# Reading an antibody interface on an anti-anti-sigma factor

A glutamate sits on a helix of the anti-anti-sigma factor from Paenibacillus, where a loop of our starting antibody Fv meets it with hydrogen bonds. Every structure and outcome here is computed by a model; no binding was measured.

Target, possibly one domain of the protein: MTKPNADQNPFTIINEQQDGIQIFRLTGTVGYGNVQQAKTVLREQQIKARYYVFDLLELAWIDSTGLGMLISFAKEVRTDRPNVAIAAGGELRELLEMAKLDLVFPLYSTAAEAVNGANTDEGDRPLPLDKY

Starting antibody: VH: EVKLVESGGGLVQPGGSLKLSCATSGFTFSDGSMYWVRQNSEKRLEWVAFISFGSNLKFYADIVKGRFTISRDNAKNTLYLQMSRLKSEDTAMYYCTRLEFDIIENSSVPMYFPDWGQGTLVTVSA VL: DIQMTQTTSSLSASLGDRVTISCRASQDILKSLNWYQQKPDGTVKLLIFYTDRLESGVPSRFSGSGSGTDYSLTISNLEQEDIATYFCQQIIFILATFGGGTKLEIL

Backbone model:
Amino acid sequence: MTKPNADQNPFTIINEQQDGIQIFRLTGTVGYGNVQQAKTVLREQQIKARYYVFDLLELAWIDSTGLGMLISFAKEVRTDRPNVAIAAGGELRELLEMAKLDLVFPLYSTAAEAVNGANTDEGDRPLPLDKY
Amino acid sequence: EVKLVESGGGLVQPGGSLKLSCATSGFTFSDGSMYWVRQNSEKRLEWVAFISFGSNLKFYADIVKGRFTISRDNAKNTLYLQMSRLKSEDTAMYYCTRLEFDIIENSSVPMYFPDWGQGTLVTVSA
Amino acid sequence: DIQMTQTTSSLSASLGDRVTISCRASQDILKSLNWYQQKPDGTVKLLIFYTDRLESGVPSRFSGSGSGTDYSLTISNLEQEDIATYFCQQIIFILATFGGGTKLEIL
């Protein structure tokens, strides 16, 4: 299987808002060829929210520059407590864990679980981050 | 001390097959994602194949795709490269390397190869 | 694909010299640039990652700089053990592309 070329597979970012939580649902490819464009779209869509969720369940591909985009977003919106989580599964979740993003973000299997985590103390202890 | 030891290289005719092994120690192999990288006779280094720690992600350089298969046995702490339909341009020193990710200032995800084996030589010659 | 070019294939210098090895990318690589040292026996070691971050155990006489498409490795106070071939490398997962190498020799 050949990795997708970001220039050949554009991205889509659709945002939703629920109970003070902004959810970004990403699809397509986010990587070297389009990450600056993706950053611009995120900045334009961003609102002041108490919590942010990146729903990556339909995302086809992300490279290290796209992962850097997620980290930069979290740094920009950071508060005194964790306020950004990721929903991802399958191969993409393994990519995130390989890159140690599970130490930066709570990871959930679905966006609904991520939203539920934002409403409880579990949002402060992502698996397996509480072991560090 | 991290150690990576490649083996299984040798002389093979075009169209032949070889299986390379990389025995590892000094780190938790089941947490490590791995590459094969080769150095040809012109001394150019090029990546060959990638496998994630859990084997759910496997990628190949275009020039070897369909001919090479990367695999791992986490119980034996060993990485493999099955090479088939070998060509003269596959002649190279084959290294296994460990991929590391790092998060610098919570703003980027640098990647690099902190550990390399000594290599195993594959010669494809008629 | 991103190509990495080291236009100087061989460089000669004297002990104690300061040398600079250049590396150029065909496109902006966002500082995702590493340097490796390959000794004459074939041993490869990481020196610098992410343009200017020194790997643990590497002498401070090694330094890196650059941005965009242009990067360099500087070796201050050249020592005998620095006889090696130096490779630059970009990696934006999964693609890892190396320069052609610069062989450093002592006069």

That glutamate is Glu94. Numbering is sequential along each chain. Antibody residues are marked heavy or light, and unmarked residues belong to the target. Each mutant is compared with the template, the best design so far.

## The heavy chain against Leu95 and Met98

What happens when heavy F59Y and F101Y are combined with light D28K and L95F?

Prediction: Modelled binding is far weaker, so the template stays. In it, heavy Phe59 lies against Trp61 and heavy Phe101 against Met98 and Ala99. Light Asp28 has a backbone hydrogen bond with Tyr32, and light Leu95 touches Lys3. The mutant cannot be placed reliably, and no single mutation can be blamed.

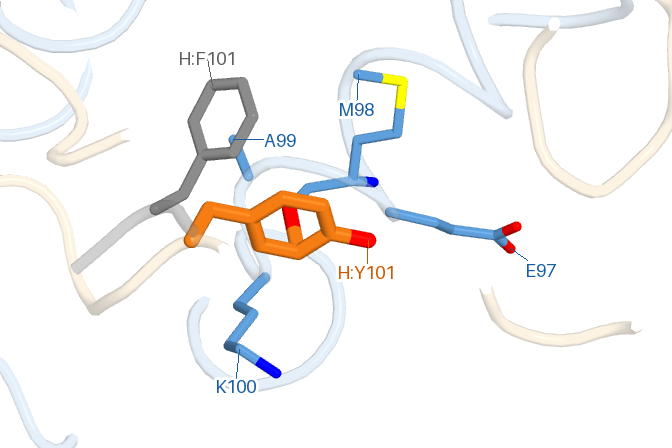
Heavy F101Y, with the old side chain gray, the new one orange, and target Glu97, Met98, Ala99 and Lys100 blue. The close-ups each come from a single predicted structure, whose polar contacts are dashed; a bond that most other predictions lack is treated as absent in the text.

What does heavy L57I do?

Prediction: Computed affinity decreases, and the mutation is set aside. Heavy Leu57 touches Glu91 and Leu95. Isoleucine, which branches closer to the backbone, keeps Leu95 but trades Glu91 for Met1, while light Ile94 loses Lys3. New heavy-chain contacts with Ser64 and Thr65 apparently do not compensate.

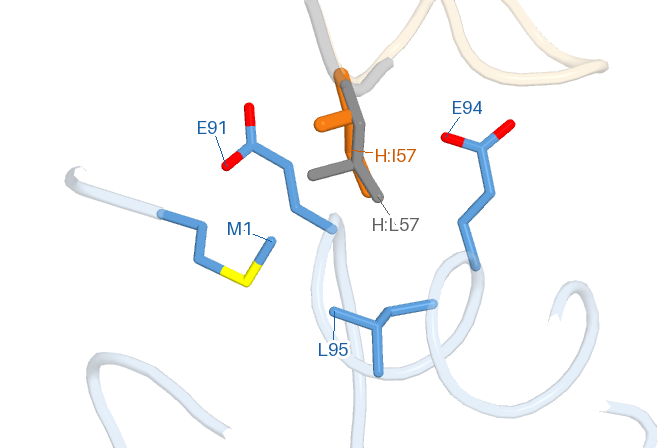
Heavy L57I with target Met1, Glu91, Glu94 and Leu95.

How does heavy F50V fare?

Prediction: It is expected to destabilize the complex greatly and is dropped. The ring of heavy Phe50 rests on Met98, a favorable pairing of aromatic and sulfur-bearing side chains. Valine is probably too short to substitute, although the mutant yields no dependable structure to inspect.

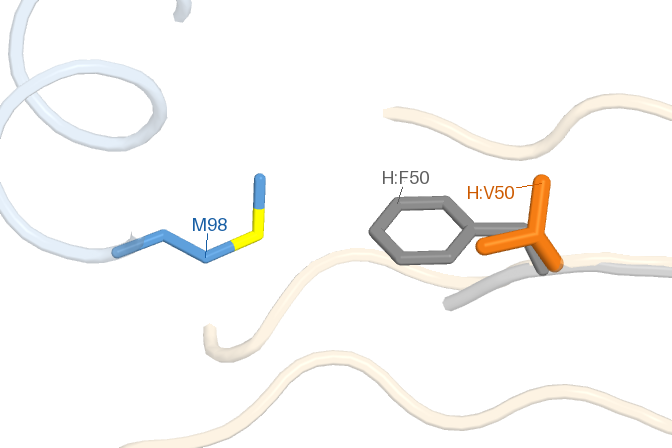
Heavy F50V, overlaid on the template's pose, with target Met98.

## CDR-H2 along Glu94 and Glu97

What follows from heavy G54K?

Prediction: Modelled binding is stronger, and this mutant becomes the template. Heavy Gly54 offers only a backbone hydrogen bond with Glu94. Lysine keeps it, lies against Glu94 and forms a salt bridge with Glu97. A long, positive side chain likely suits this acidic stretch of helix. Heavy Ser55 also gains a backbone hydrogen bond with Glu94, while some packing elsewhere shifts.

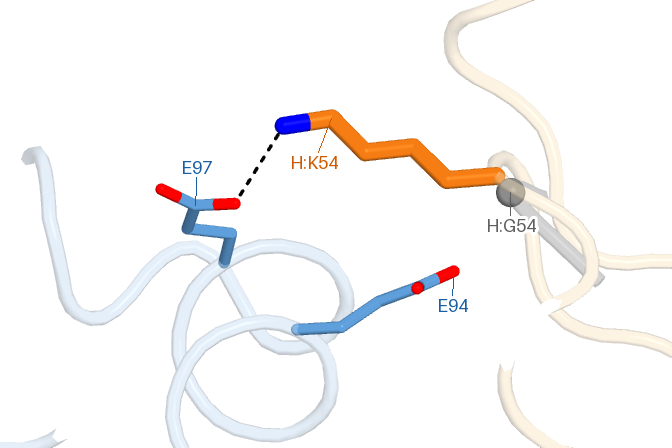
Heavy G54K with target Glu94 and Glu97.

What about heavy S52V, N56D, L57M and I103V together?

Prediction: Computed binding is sharply reduced, and none is kept. Heavy Ser52 and heavy Asn56 both hydrogen-bond to Glu94; their replacements do not, with valine touching Met98 and aspartate finding no lasting partner. Heavy Met57 loses Met98, heavy Val103 loses Ile71, and heavy Phe53 and heavy Lys54 let go of Glu94. Aspartate may repel that glutamate, but these mutations cannot be judged separately here.

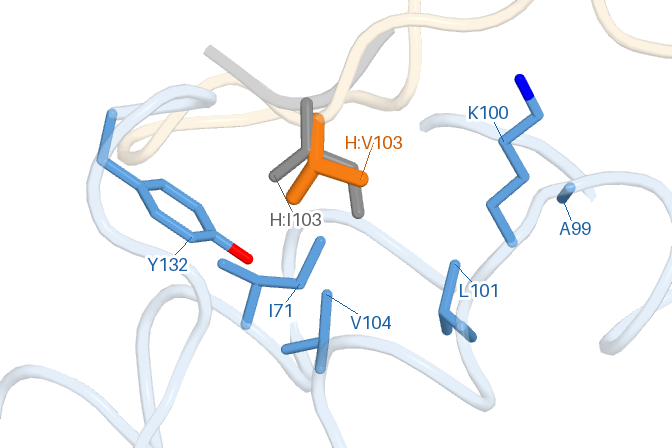
Heavy I103V with target residues including Ile71, Val104 and Tyr132.

How does the complex respond to heavy N56I?

Prediction: Expected binding is essentially unchanged, and the template stays. Isoleucine gives up the asparagine's hydrogen bonds with Glu94, and heavy Ser55 loses its own. However, heavy Ile56 touches Glu91 as well as Glu94. Glutamates have nonpolar stems, so the added packing may offset the lost bonds.

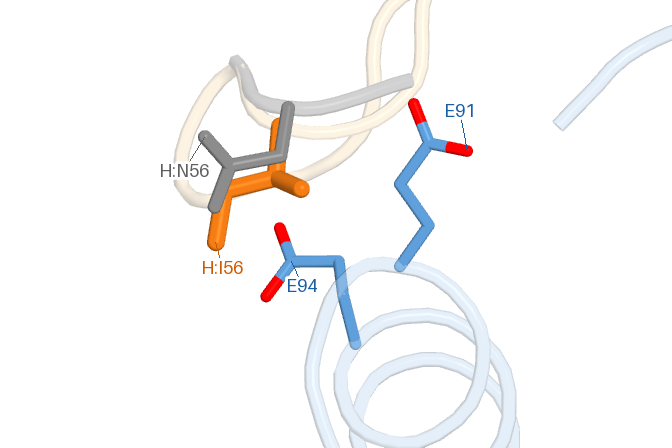
Heavy N56I with target Glu91 and Glu94.

## CDR-L3 near Asp63 and Lys3

What is the effect of light F93Y?

Prediction: Modelled affinity decreases steeply, so phenylalanine remains. In this template, light Phe93 touches Asp63, whereas tyrosine also reaches Trp61, Ser64 and Leu95. Heavy Leu57 loses Met98, but the contacts do not explain so large a drop. One possibility is that the added hydroxyl is buried without a partner.

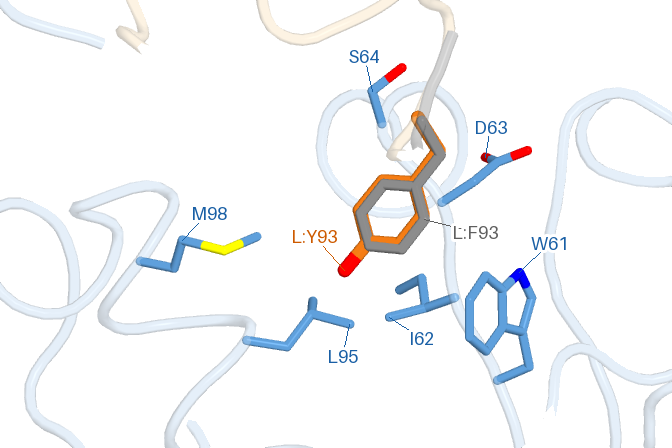
Light F93Y with target residues including Trp61, Asp63, Ser64 and Leu95.

And light L95N, in the same loop?

Prediction: It is expected to stabilize the complex, and it joins heavy G54K in the template. Light Leu95 leans on Lys3, which asparagine only grazes. Meanwhile, light Ile92 gains Asp63 and light Phe93 gains Met98, though heavy Leu57 loses Met98 and some contacts with Ser64 disappear. The benefit may be indirect, arising from how the loop settles.

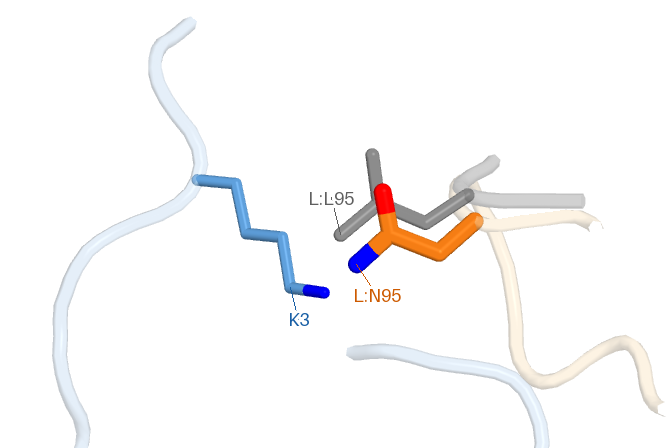
Light L95N with target Lys3.

## The Glu94 helix and the patch around Tyr32

How does heavy N56I behave in this new template?

Prediction: Computed affinity is again about the same, and the mutation is not adopted. Isoleucine touches Glu91 and Glu94, this time keeping the backbone hydrogen bond with Glu94. The asparagine's side-chain bond and the bond from heavy Ser55 are lost, suggesting another even trade.

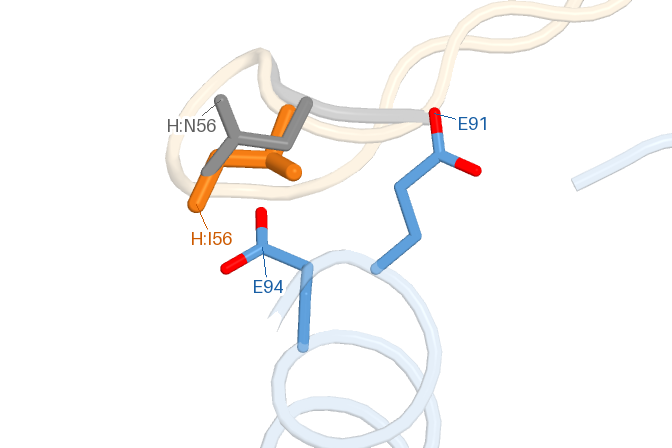
Heavy N56I beside target Glu91 and Glu94.

What does heavy S52G change?

Prediction: Modelled binding is weaker, so serine stays. Heavy Ser52 hydrogen-bonds to Glu94, while glycine hardly reaches it. Heavy Phe53 and heavy Leu57 gain backbone hydrogen bonds with Glu94, but these seem not to replace the hydroxyl. Glycine may also loosen the loop.

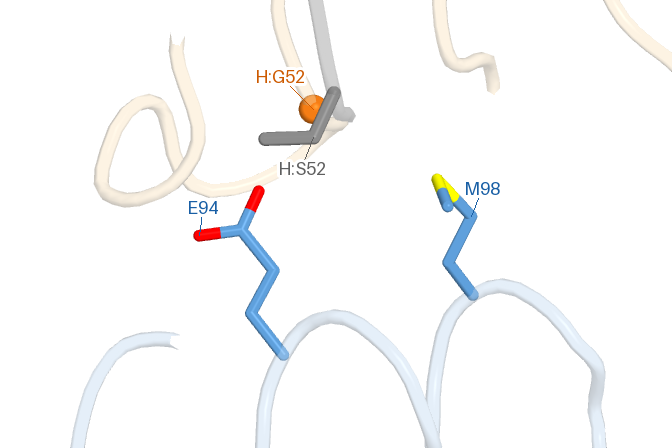
Heavy S52G with target Glu94 and Met98.

Where does light I92V lead?

Prediction: Expected binding is about level, and the template is retained. Light Ile92 contacts Tyr32, Asp63 and Thr65. Valine, one carbon smaller, loses only Tyr32, which suggests that this particular contact contributes little.

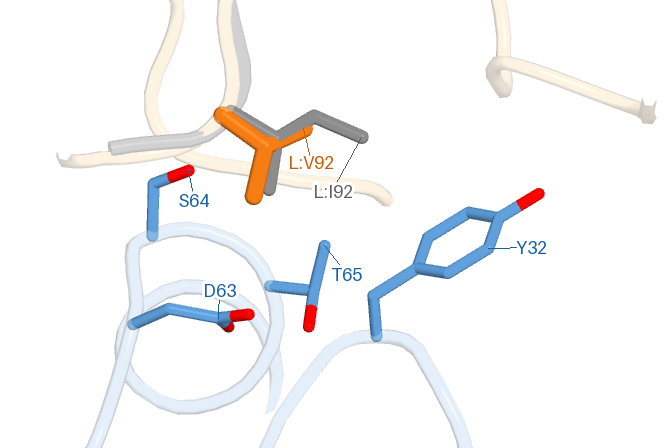
Light I92V with target Tyr32, Asp63, Ser64 and Thr65.

What if heavy N56I and L57I come with light L30F and F93N?

Prediction: Computed affinity increases, and all four enter the template. Heavy Ile56 exchanges a side-chain hydrogen bond with Glu94 for contact with Glu91. Heavy Ile57 keeps Glu91 and Leu95, swaps Met1 for Trp61 and adds a backbone hydrogen bond with Glu94.

Light Phe30 covers Thr65 as well as the leucine's partner, Tyr32. Light Asn93 leaves Leu95 and Met98, hydrogen-bonds to Trp61 and touches Asp63. Nearby, light Ile92 gains backbone hydrogen bonds with Ser64, while light Asp28 loses its bond with Tyr32.

Alone, heavy N56I is neutral in the predictions, and heavy L57I is unfavorable in the starting antibody. Context may alter their effects, or the light-chain mutations may supply the gain; the credit belongs to the set.

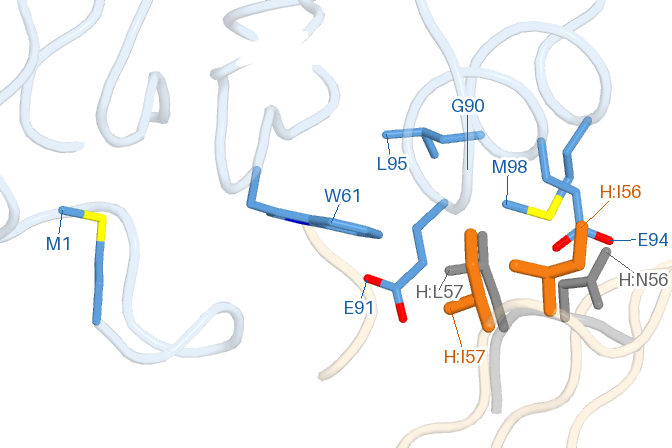
Heavy L57I and N56I with target residues including Trp61, Glu91, Glu94 and Leu95.

## Across the heavy-chain loops

What comes of heavy F53Y, D102S, S107N and S108A?

Prediction: Modelled binding is effectively unchanged, and none is carried forward. Heavy Tyr53 preserves the ring's contacts with Glu94, Glu97 and Met98 and adds a hydrogen bond to Glu97. Heavy position 102 has no persistent contact before or after, and heavy position 107 only skims the target. Heavy Ala108 keeps Thr65 but loses Ser64. These effects may be small or may cancel.

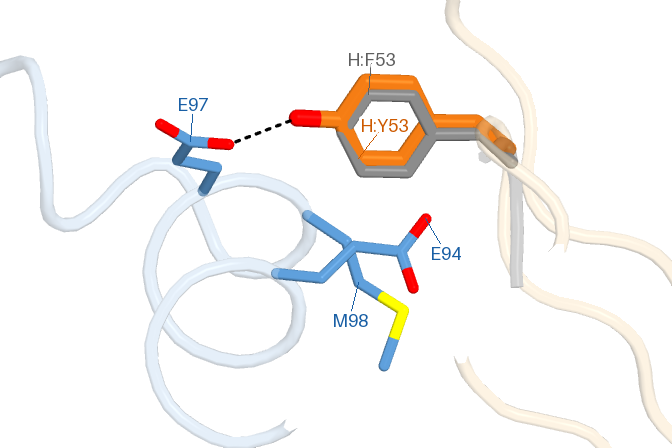
Heavy F53Y with target Glu94, Glu97 and Met98.

What if heavy F53Y comes instead with heavy I57F, D102I and V109R?

Prediction: The set is expected to destabilize the complex severely and is discarded. In the template, heavy Ile57 fits against Trp61, Glu91 and Leu95, while heavy Val109 touches Leu67 and pairs its backbone with that of Ser64. A bulky ring or a long, charged arginine could disrupt these fits. Heavy F53Y, tolerated in the previous mutant, is a less likely cause, and heavy Asp102 has no stable contact to lose. With no trustworthy model of this complex, the cause remains open.

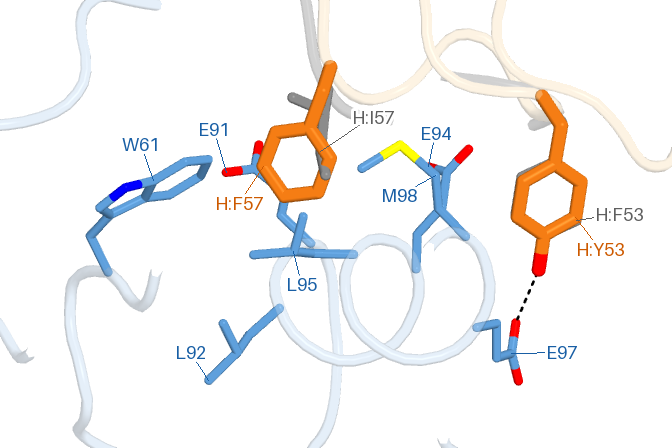
Heavy I57F and F53Y with target residues including Trp61, Glu91, Leu95 and Glu97.

How does heavy S33N turn out?

Prediction: Computed affinity holds about steady, so the template stays. Heavy Ser33 just brushes Met98, and the longer asparagine settles against it. Elsewhere, heavy Ile103 loses Val104. Closer contact with Met98 brings no evident net gain here.

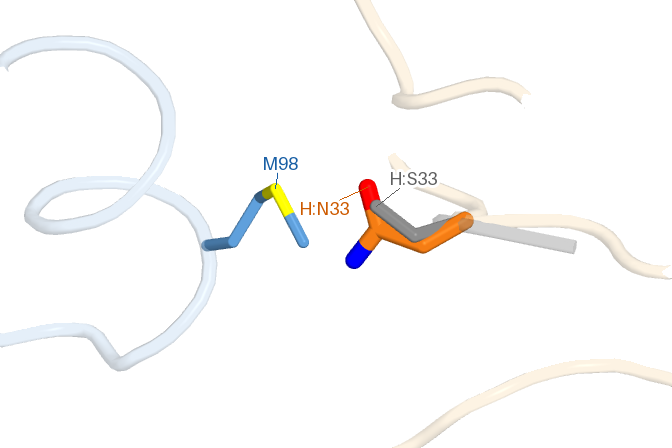
Heavy S33N with target Met98.

## The whole interface

The best design carries heavy G54K, N56I and L57I with light L30F, F93N and L95N. Its predicted binding is far stronger than that of the starting antibody, and its interface is modelled with confidence.

Final antibody: VH: EVKLVESGGGLVQPGGSLKLSCATSGFTFSDGSMYWVRQNSEKRLEWVAFISFKSIIKFYADIVKGRFTISRDNAKNTLYLQMSRLKSEDTAMYYCTRLEFDIIENSSVPMYFPDWGQGTLVTVSA VL: DIQMTQTTSSLSASLGDRVTISCRASQDIFKSLNWYQQKPDGTVKLLIFYTDRLESGVPSRFSGSGSGTDYSLTISNLEQEDIATYFCQQIININATFGGGTKLEIL

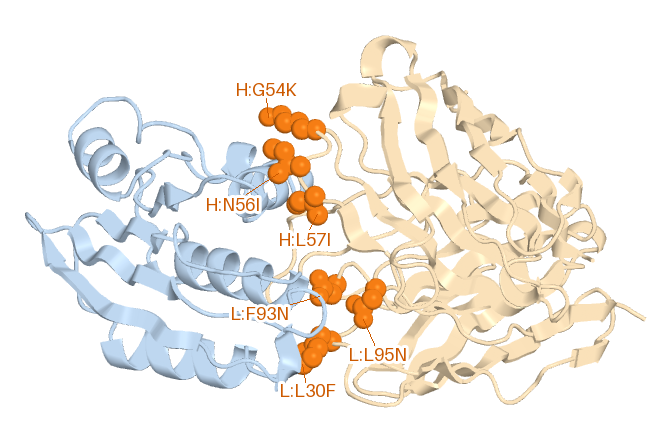
The final complex, with the target pale blue, the antibody pale orange and side chains that differ from the start as orange spheres.

The predictions favor a binder that surrounds Glu94 with hydrogen bonds, from a small hydroxyl at heavy Ser52 and the backbone of heavy positions 54 to 57, and that meets Glu97 with a positive side chain at heavy position 54. Around Met98, the favored design keeps aromatic heavy Phe50, Phe53 and Phe101, although only the first is tested alone. It also keeps the untested salt bridge from heavy Glu100 to Lys100.

Polar asparagine is preferred to leucine at light position 95. Branched hydrophobic residues at heavy positions 56 and 57, a ring at light position 30 against Tyr32 and Thr65, and an amide at light position 93 facing Trp61 are favored as a group.

The predictions argue against shrinking heavy Phe50 to valine, removing the hydroxyl of heavy Ser52 or placing tyrosine at light position 93. Aspartate at heavy position 56, phenylalanine at heavy position 57 and arginine at heavy position 109 also call for caution, though each appears only among other mutations.